Engineer: The target is human probable carboxypeptidase X1 (CPXM1): TGCPPLGLESLRVSDSRLEASSSQSFGLGPHRGRLNIQSGLEDGDLYDGAWCAEEQDADPWFQVDAGHPTRFSGVITQGRNSVWRYDWVTSYKVQFSNDSRTWWGSRNHSSGMDAVFPANSDPETPVLNLLPEPQVARFIRLLPQTWLQGGAPCLRAEILAC

The starting binder is a nanobody: EVQLLESGGGEVQPGGSLRLSCAASGFTFSHYGISWYRQAPGKQREWVSRIHTGGRTNYAESVKGRFTISRDNAKNTLYLQMSSLRAEDTAVYYCARHTYMRGYDYDYWGQGTLVTVKP

Modelled complex:
Amino acid sequence: TGCPPLGLESLRVSDSRLEASSSQSFGLGPHRGRLNIQSGLEDGDLYDGAWCAEEQDADPWFQVDAGHPTRFSGVITQGRNSVWRYDWVTSYKVQFSNDSRTWWGSRNHSSGMDAVFPANSDPETPVLNLLPEPQVARFIRLLPQTWLQGGAPCLRAEILAC
Amino acid sequence: EVQLLESGGGEVQPGGSLRLSCAASGFTFSHYGISWYRQAPGKQREWVSRIHTGGRTNYAESVKGRFTISRDNAKNTLYLQMSSLRAEDTAVYYCARHTYMRGYDYDYWGQGTLVTVKP
């Protein structure tokens, strides 16, 4: 009935297909931006439960390379699963590309402006946003616009595609 | 500005009890894991206990069963209830806020409160 997940959660989309504008550390890199990924619980664990951009990153983005033209239909996001610190994105835009160089946005047809999607308000609850119109592209980016005051743009995601 | 202020230290007889507090300000307290550390004269700083963002707790082996960490997010305060105190527990006790990644990295520390267990 609905479009299935692309495979961030299931690891069908490999780490090499995930990229980001910046990361606070390796343990908060784009390979951690997978829906339902969990933080390590031990003091010595280096892997947390989200991708987090650097706090000073003025234009954060999280990118998925589907590897081929793909009909993207929706996005699911979560905040940061962490025993150390909670963070989450509260709104984001979505962009698409065929070559990772030229990008176009998901648009709000009523306004003609880029659509801004409401995102998360806690660390765990997933939030689904269907795109106003499915888009055929190879690459999809999530571009955090706002996030928890005093925090950093952190998310986990899954992409829906047919 | 981020501040952590410990209180509640003092002198106590062996077997006695004390409750330490760490008042936090300048950040959203409930969003961070917080630890207690202690440092005895001439010794390295030692981790005592941690309480996570979700309330899960961990204790150093030397204090399990005797110390209880808790937090009151409405009051922005971390507590350490110490009981069955021993001479070895004499130390300056600190609270420390965890950084983004690991329990070993702390970006802010309090000034400490002295606990003395008399021989």

Where is the site?

Analyst: It lies in target loops, mainly Q24 to L28, L41 to D48 and R80 to W88. Numbering is sequential along each chain, with no antibody scheme. All structures and binding changes here are computational predictions, not observations.

Engineer: The start is our first reference. Is binding better after G33V in CDR1, or not?

Analyst: The start has no reliable pose, so the glycine's contacts are unknown. Predicted binding is worse. The variant can't be placed confidently either, so contacts offer no explanation.

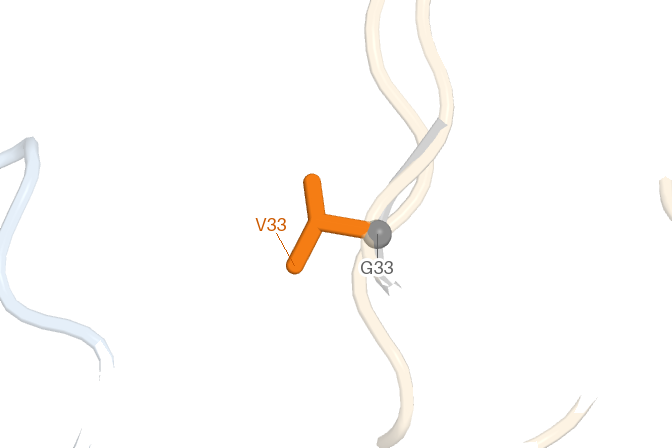
G33V, with the old binder overlaid on the new pose, the old residue gray and the new orange; target residues, blue in other close-ups, are too distant to draw. The close-ups each come from a single predicted structure, whose polar contacts are dashed; only those that persist from model to model count as bonds in the text.

Engineer: Is R56V in CDR2 deleterious to binding?

Analyst: The arginine's partners are equally uncertain. Yes, it is predicted to be deleterious. The pose stays unresolved, and the start remains the reference.

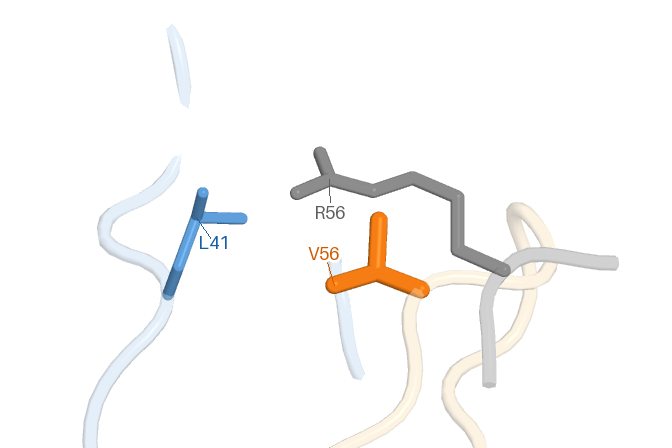
Binder change R56V beside target L41.

Engineer: G33A: good idea or bad idea for binding?

Analyst: This replaces the same unplaced glycine. Good idea: predicted affinity rises sharply, and this becomes the reference. A defined pose appears, with binder A33 resting against target W84 and their backbones hydrogen-bonded. Alanine probably steadies the backbone better than flexible glycine, while fitting where branched valine doesn't.

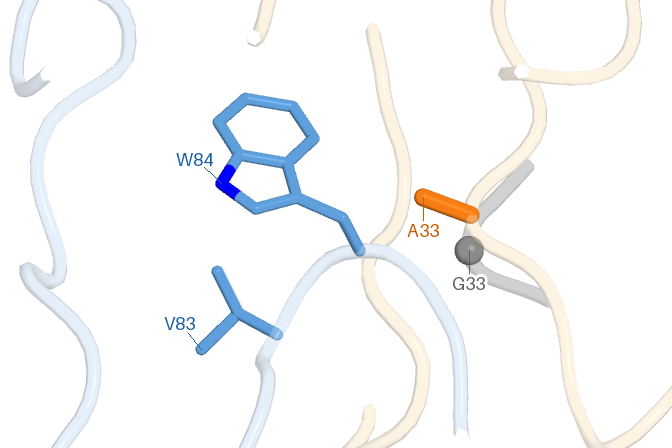
Binder change G33A with target V83 and W84.

Engineer: Is binding better after S30V in CDR1 and H98N in CDR3?

Analyst: Binder S30 grazes target Y86, and H98 lies against target W84. Not better; predicted binding is about the same, so neither is kept. Both replacements preserve those contacts. Binder Y100 adds hydrogen bonds to target Q24 and S25, without evident benefit.

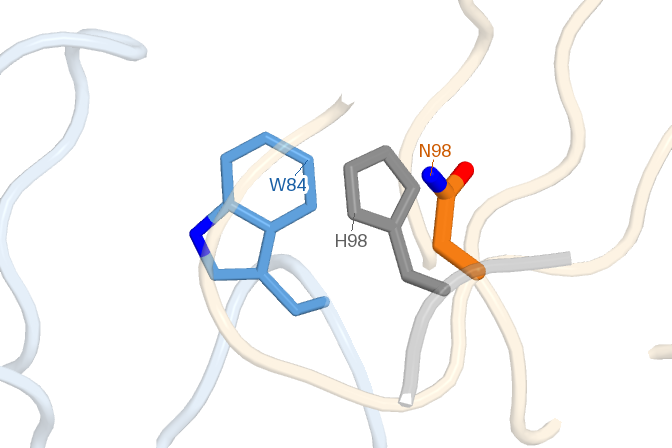
Binder change H98N with target W84.

Engineer: Are T53I and N58M, both in CDR2, deleterious together?

Analyst: Binder T53 hydrogen-bonds to the backbone of target S82 and V83 and nestles against V83, W84 and Y86. Binder N58 just brushes target D43. No, the pair is neutral in the prediction, and the reference stands. Isoleucine, lacking a hydroxyl, loses the S82 bond but reaches target R85, while methionine leans on D43. These and other gains and losses may cancel.

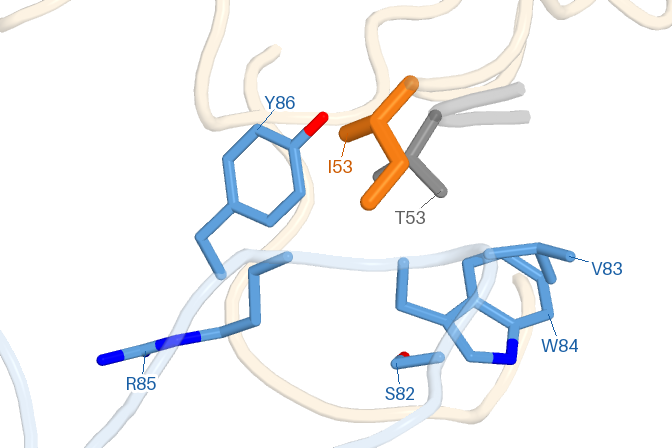
Binder change T53I with target S82 through Y86.

Engineer: N58K with T99D in CDR3: good idea or bad?

Analyst: Binder N58 has only that light touch on target D43, and T99 bonds through its backbone to target R85. Good idea: computed affinity rises, and both changes enter the reference. K58 forms a salt bridge with target E42, while D99 has no lasting contact. A positive charge plausibly suits that acidic loop, but neither change can be credited alone.

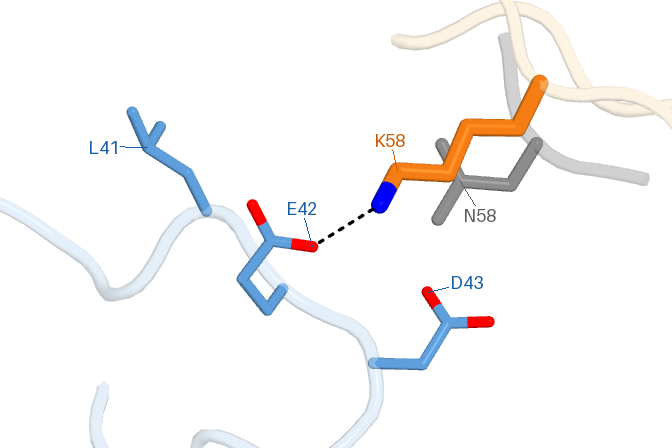
Binder change N58K with target L41, E42 and D43.

Engineer: Is binding better after K58H, or not?

Analyst: The lysine holds that bridge to target E42. Not better; modelled binding is essentially unchanged, and lysine stays. Histidine finds no stable partner, while binder Y100 and M101 gain hydrogen bonds to target D43 and S25, respectively. Either these compensate or the bridge matters little.

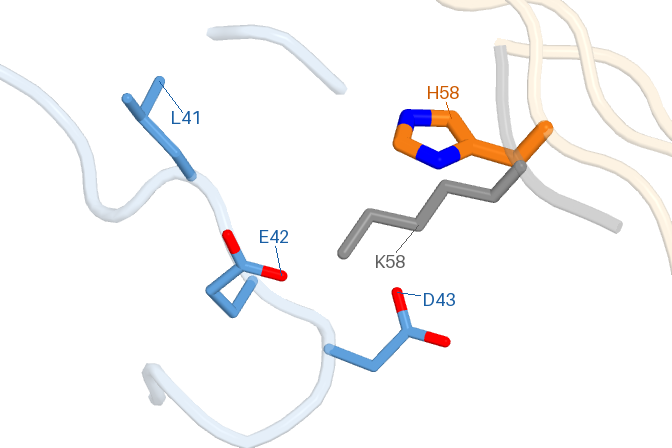
Binder change K58H with target L41, E42 and D43.

Engineer: Is R50F in CDR2, combined with D99T, deleterious?

Analyst: Binder R50 forms a salt bridge with target D43 and lies against W84; binder D99 touches nothing consistently. Yes, it is predicted to be severely deleterious, and both are dropped. No dependable pose remains. I suspect R50F, since phenylalanine can't pair with aspartate and earlier variants hold a pose with T99, but this variant doesn't separate them.

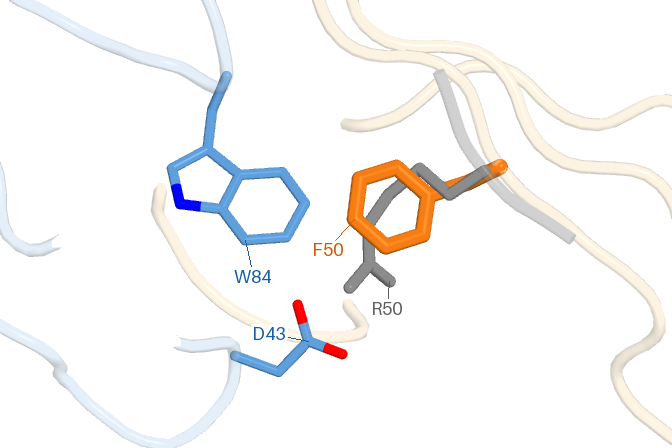
Binder change R50F with target D43 and W84.

Engineer: Y100I in CDR3: good idea or bad?

Analyst: The tyrosine sits against target W84. Neither, really: predicted binding holds steady, and tyrosine stays. Isoleucine instead makes a backbone hydrogen bond to target R80. Binder R56 and R102 gain bonds to the target backbone, but binder D99 nears the like-charged target E55. The ring seems dispensable here.

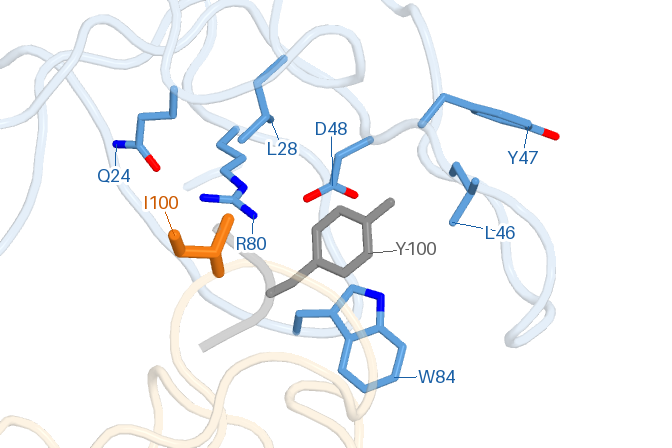
Binder change Y100I among target residues including L46, Y47, R80 and W84.

Engineer: Is binding better after H52Y in CDR2?

Analyst: The histidine contacts target V83 and W84 and hydrogen-bonds to the V83 backbone. Better, yes, by a large predicted margin, making this the reference. Tyrosine keeps the packing and hydrogen-bonds to target D43 instead. Its longer reach probably lets it engage both loops. Binder R56 also gains a bond to the target L41 backbone and M101 meets target W84, although binder K58 loses its bridge to target E42.

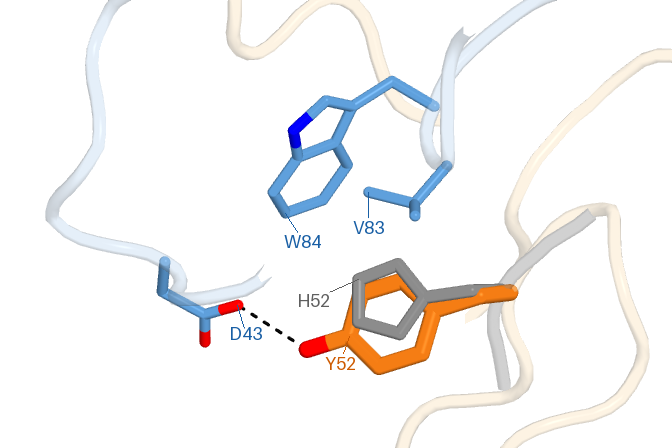
Binder change H52Y with target D43, V83 and W84.

Engineer: Is R56Y deleterious?

Analyst: The arginine now makes that bond to target L41. Yes, strongly so in the prediction, and arginine stays. Tyrosine has no persistent contact, and binder M101 loses target G27, L46 and Y47, despite new contacts from binder K58 and Y100. Arginine's long, hydrogen-donating side chain may anchor this edge and help keep CDR3 seated.

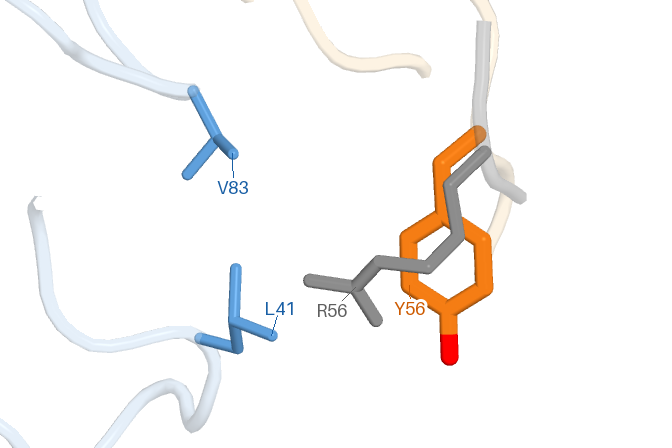
Binder change R56Y with target L41 and V83.

Engineer: A33R: good idea or bad?

Analyst: The alanine rests on target W84, backbone bonded to backbone. Bad idea; predicted binding drops steeply, so alanine stays. Arginine retains those contacts and adds a salt bridge to target D43, but binder R50 and Y52 both come away from W84. Its bulk likely displaces neighbours worth more than the new bridge.

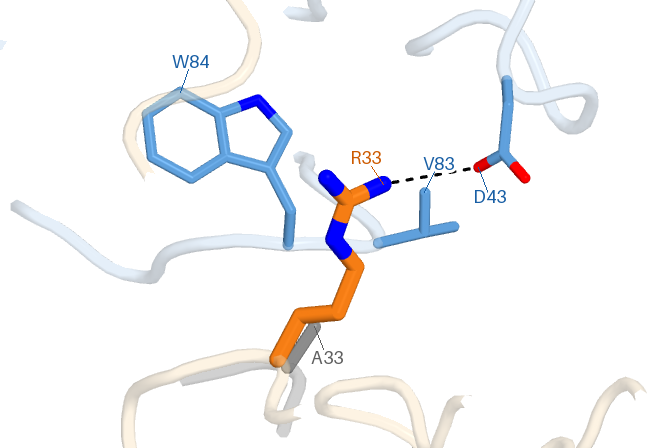
Binder change A33R with target D43, V83 and W84.

Engineer: Is binding better after S30W and T53Y, or not?

Analyst: Binder S30 skims target Y86, while T53 grips the backbone of target S82 and V83. It's predicted to be much worse, and neither is kept. W30 lies against target Y86 and Y53 spreads along S82 to Y86, but the hydrogen bonds to V83 disappear. Binder H31 loses its packing against target Y86 and W88, and Y52 its bond to target D43. The large rings may crowd the interface, though either could be responsible.

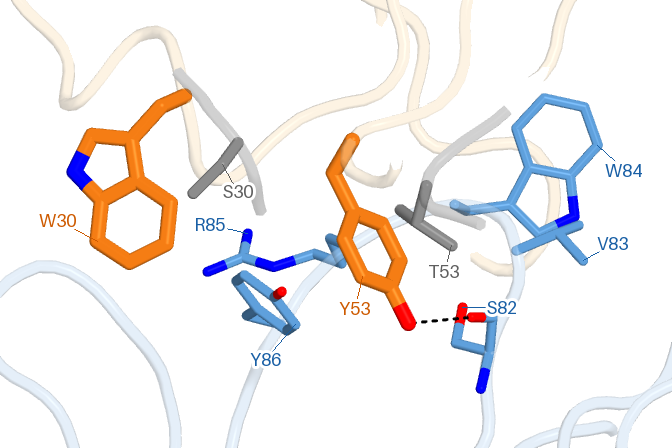
Binder changes T53Y and S30W with target S82 through Y86.

Engineer: Is A33M deleterious?

Analyst: Again, the alanine's partner is target W84. Probably yes, though the prediction leaves doubt, and the reference stands. Methionine keeps the packing and backbone bond. Some contacts appear elsewhere, but binder R50 leaves target W84 and M101 leaves target Y47. As with valine and arginine, limited room is a plausible reason.

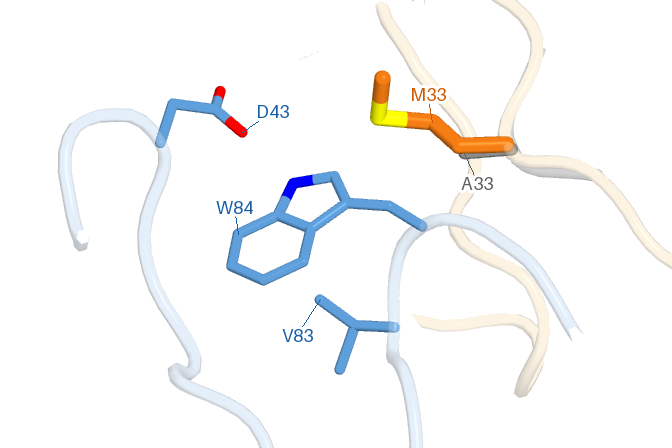
Binder change A33M with target D43, V83 and W84.

Engineer: Which variant is best overall?

Analyst: The one carrying G33A, H52Y, N58K and T99D. It has a confidently modelled interface and far better predicted binding than the start: EVQLLESGGGEVQPGGSLRLSCAASGFTFSHYAISWYRQAPGKQREWVSRIYTGGRTKYAESVKGRFTISRDNAKNTLYLQMSSLRAEDTAVYYCARHDYMRGYDYDYWGQGTLVTVKP

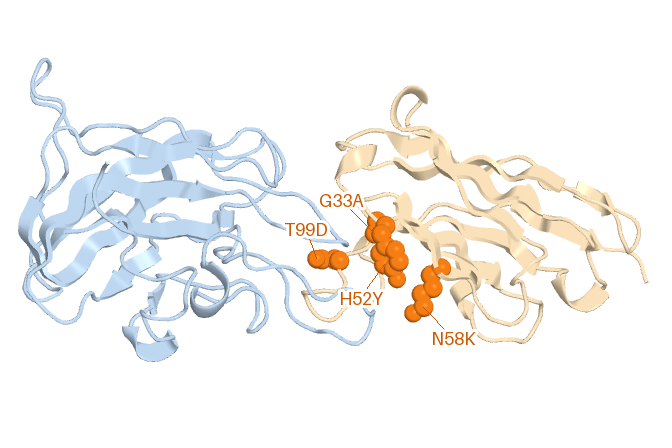
The final complex, with the target pale blue, the binder pale orange and side chains differing from the start as orange spheres.

Engineer: What does this target want from a binder?

Analyst: The predictions favor surrounding target W84, here with binder A33, R50, Y52, T53, H98, Y100 and M101. They also favor polar partners for target D43, which in the final design has salt bridges from binder R50 and K58 and a hydrogen bond from Y52. On the flanks, binder H31 covers target Y86, W88 and L148, and M101 covers target G27 and L46 to D48.

The clearest preferences in the binder are a small alanine at 33, a tyrosine at 52 that both packs and hydrogen-bonds, and arginine at 56. Arginine at 50 and a compact, branched residue at 53 also look favorable, though that evidence comes from paired changes. Positions 58, 98 and 100 tolerate the alternatives tried.

The predictions disfavor bulk at 33, valine or tyrosine at 56, and large rings at 30 and 53 together. Avoid adding a contact, even a salt bridge, at the cost of the packing around target W84.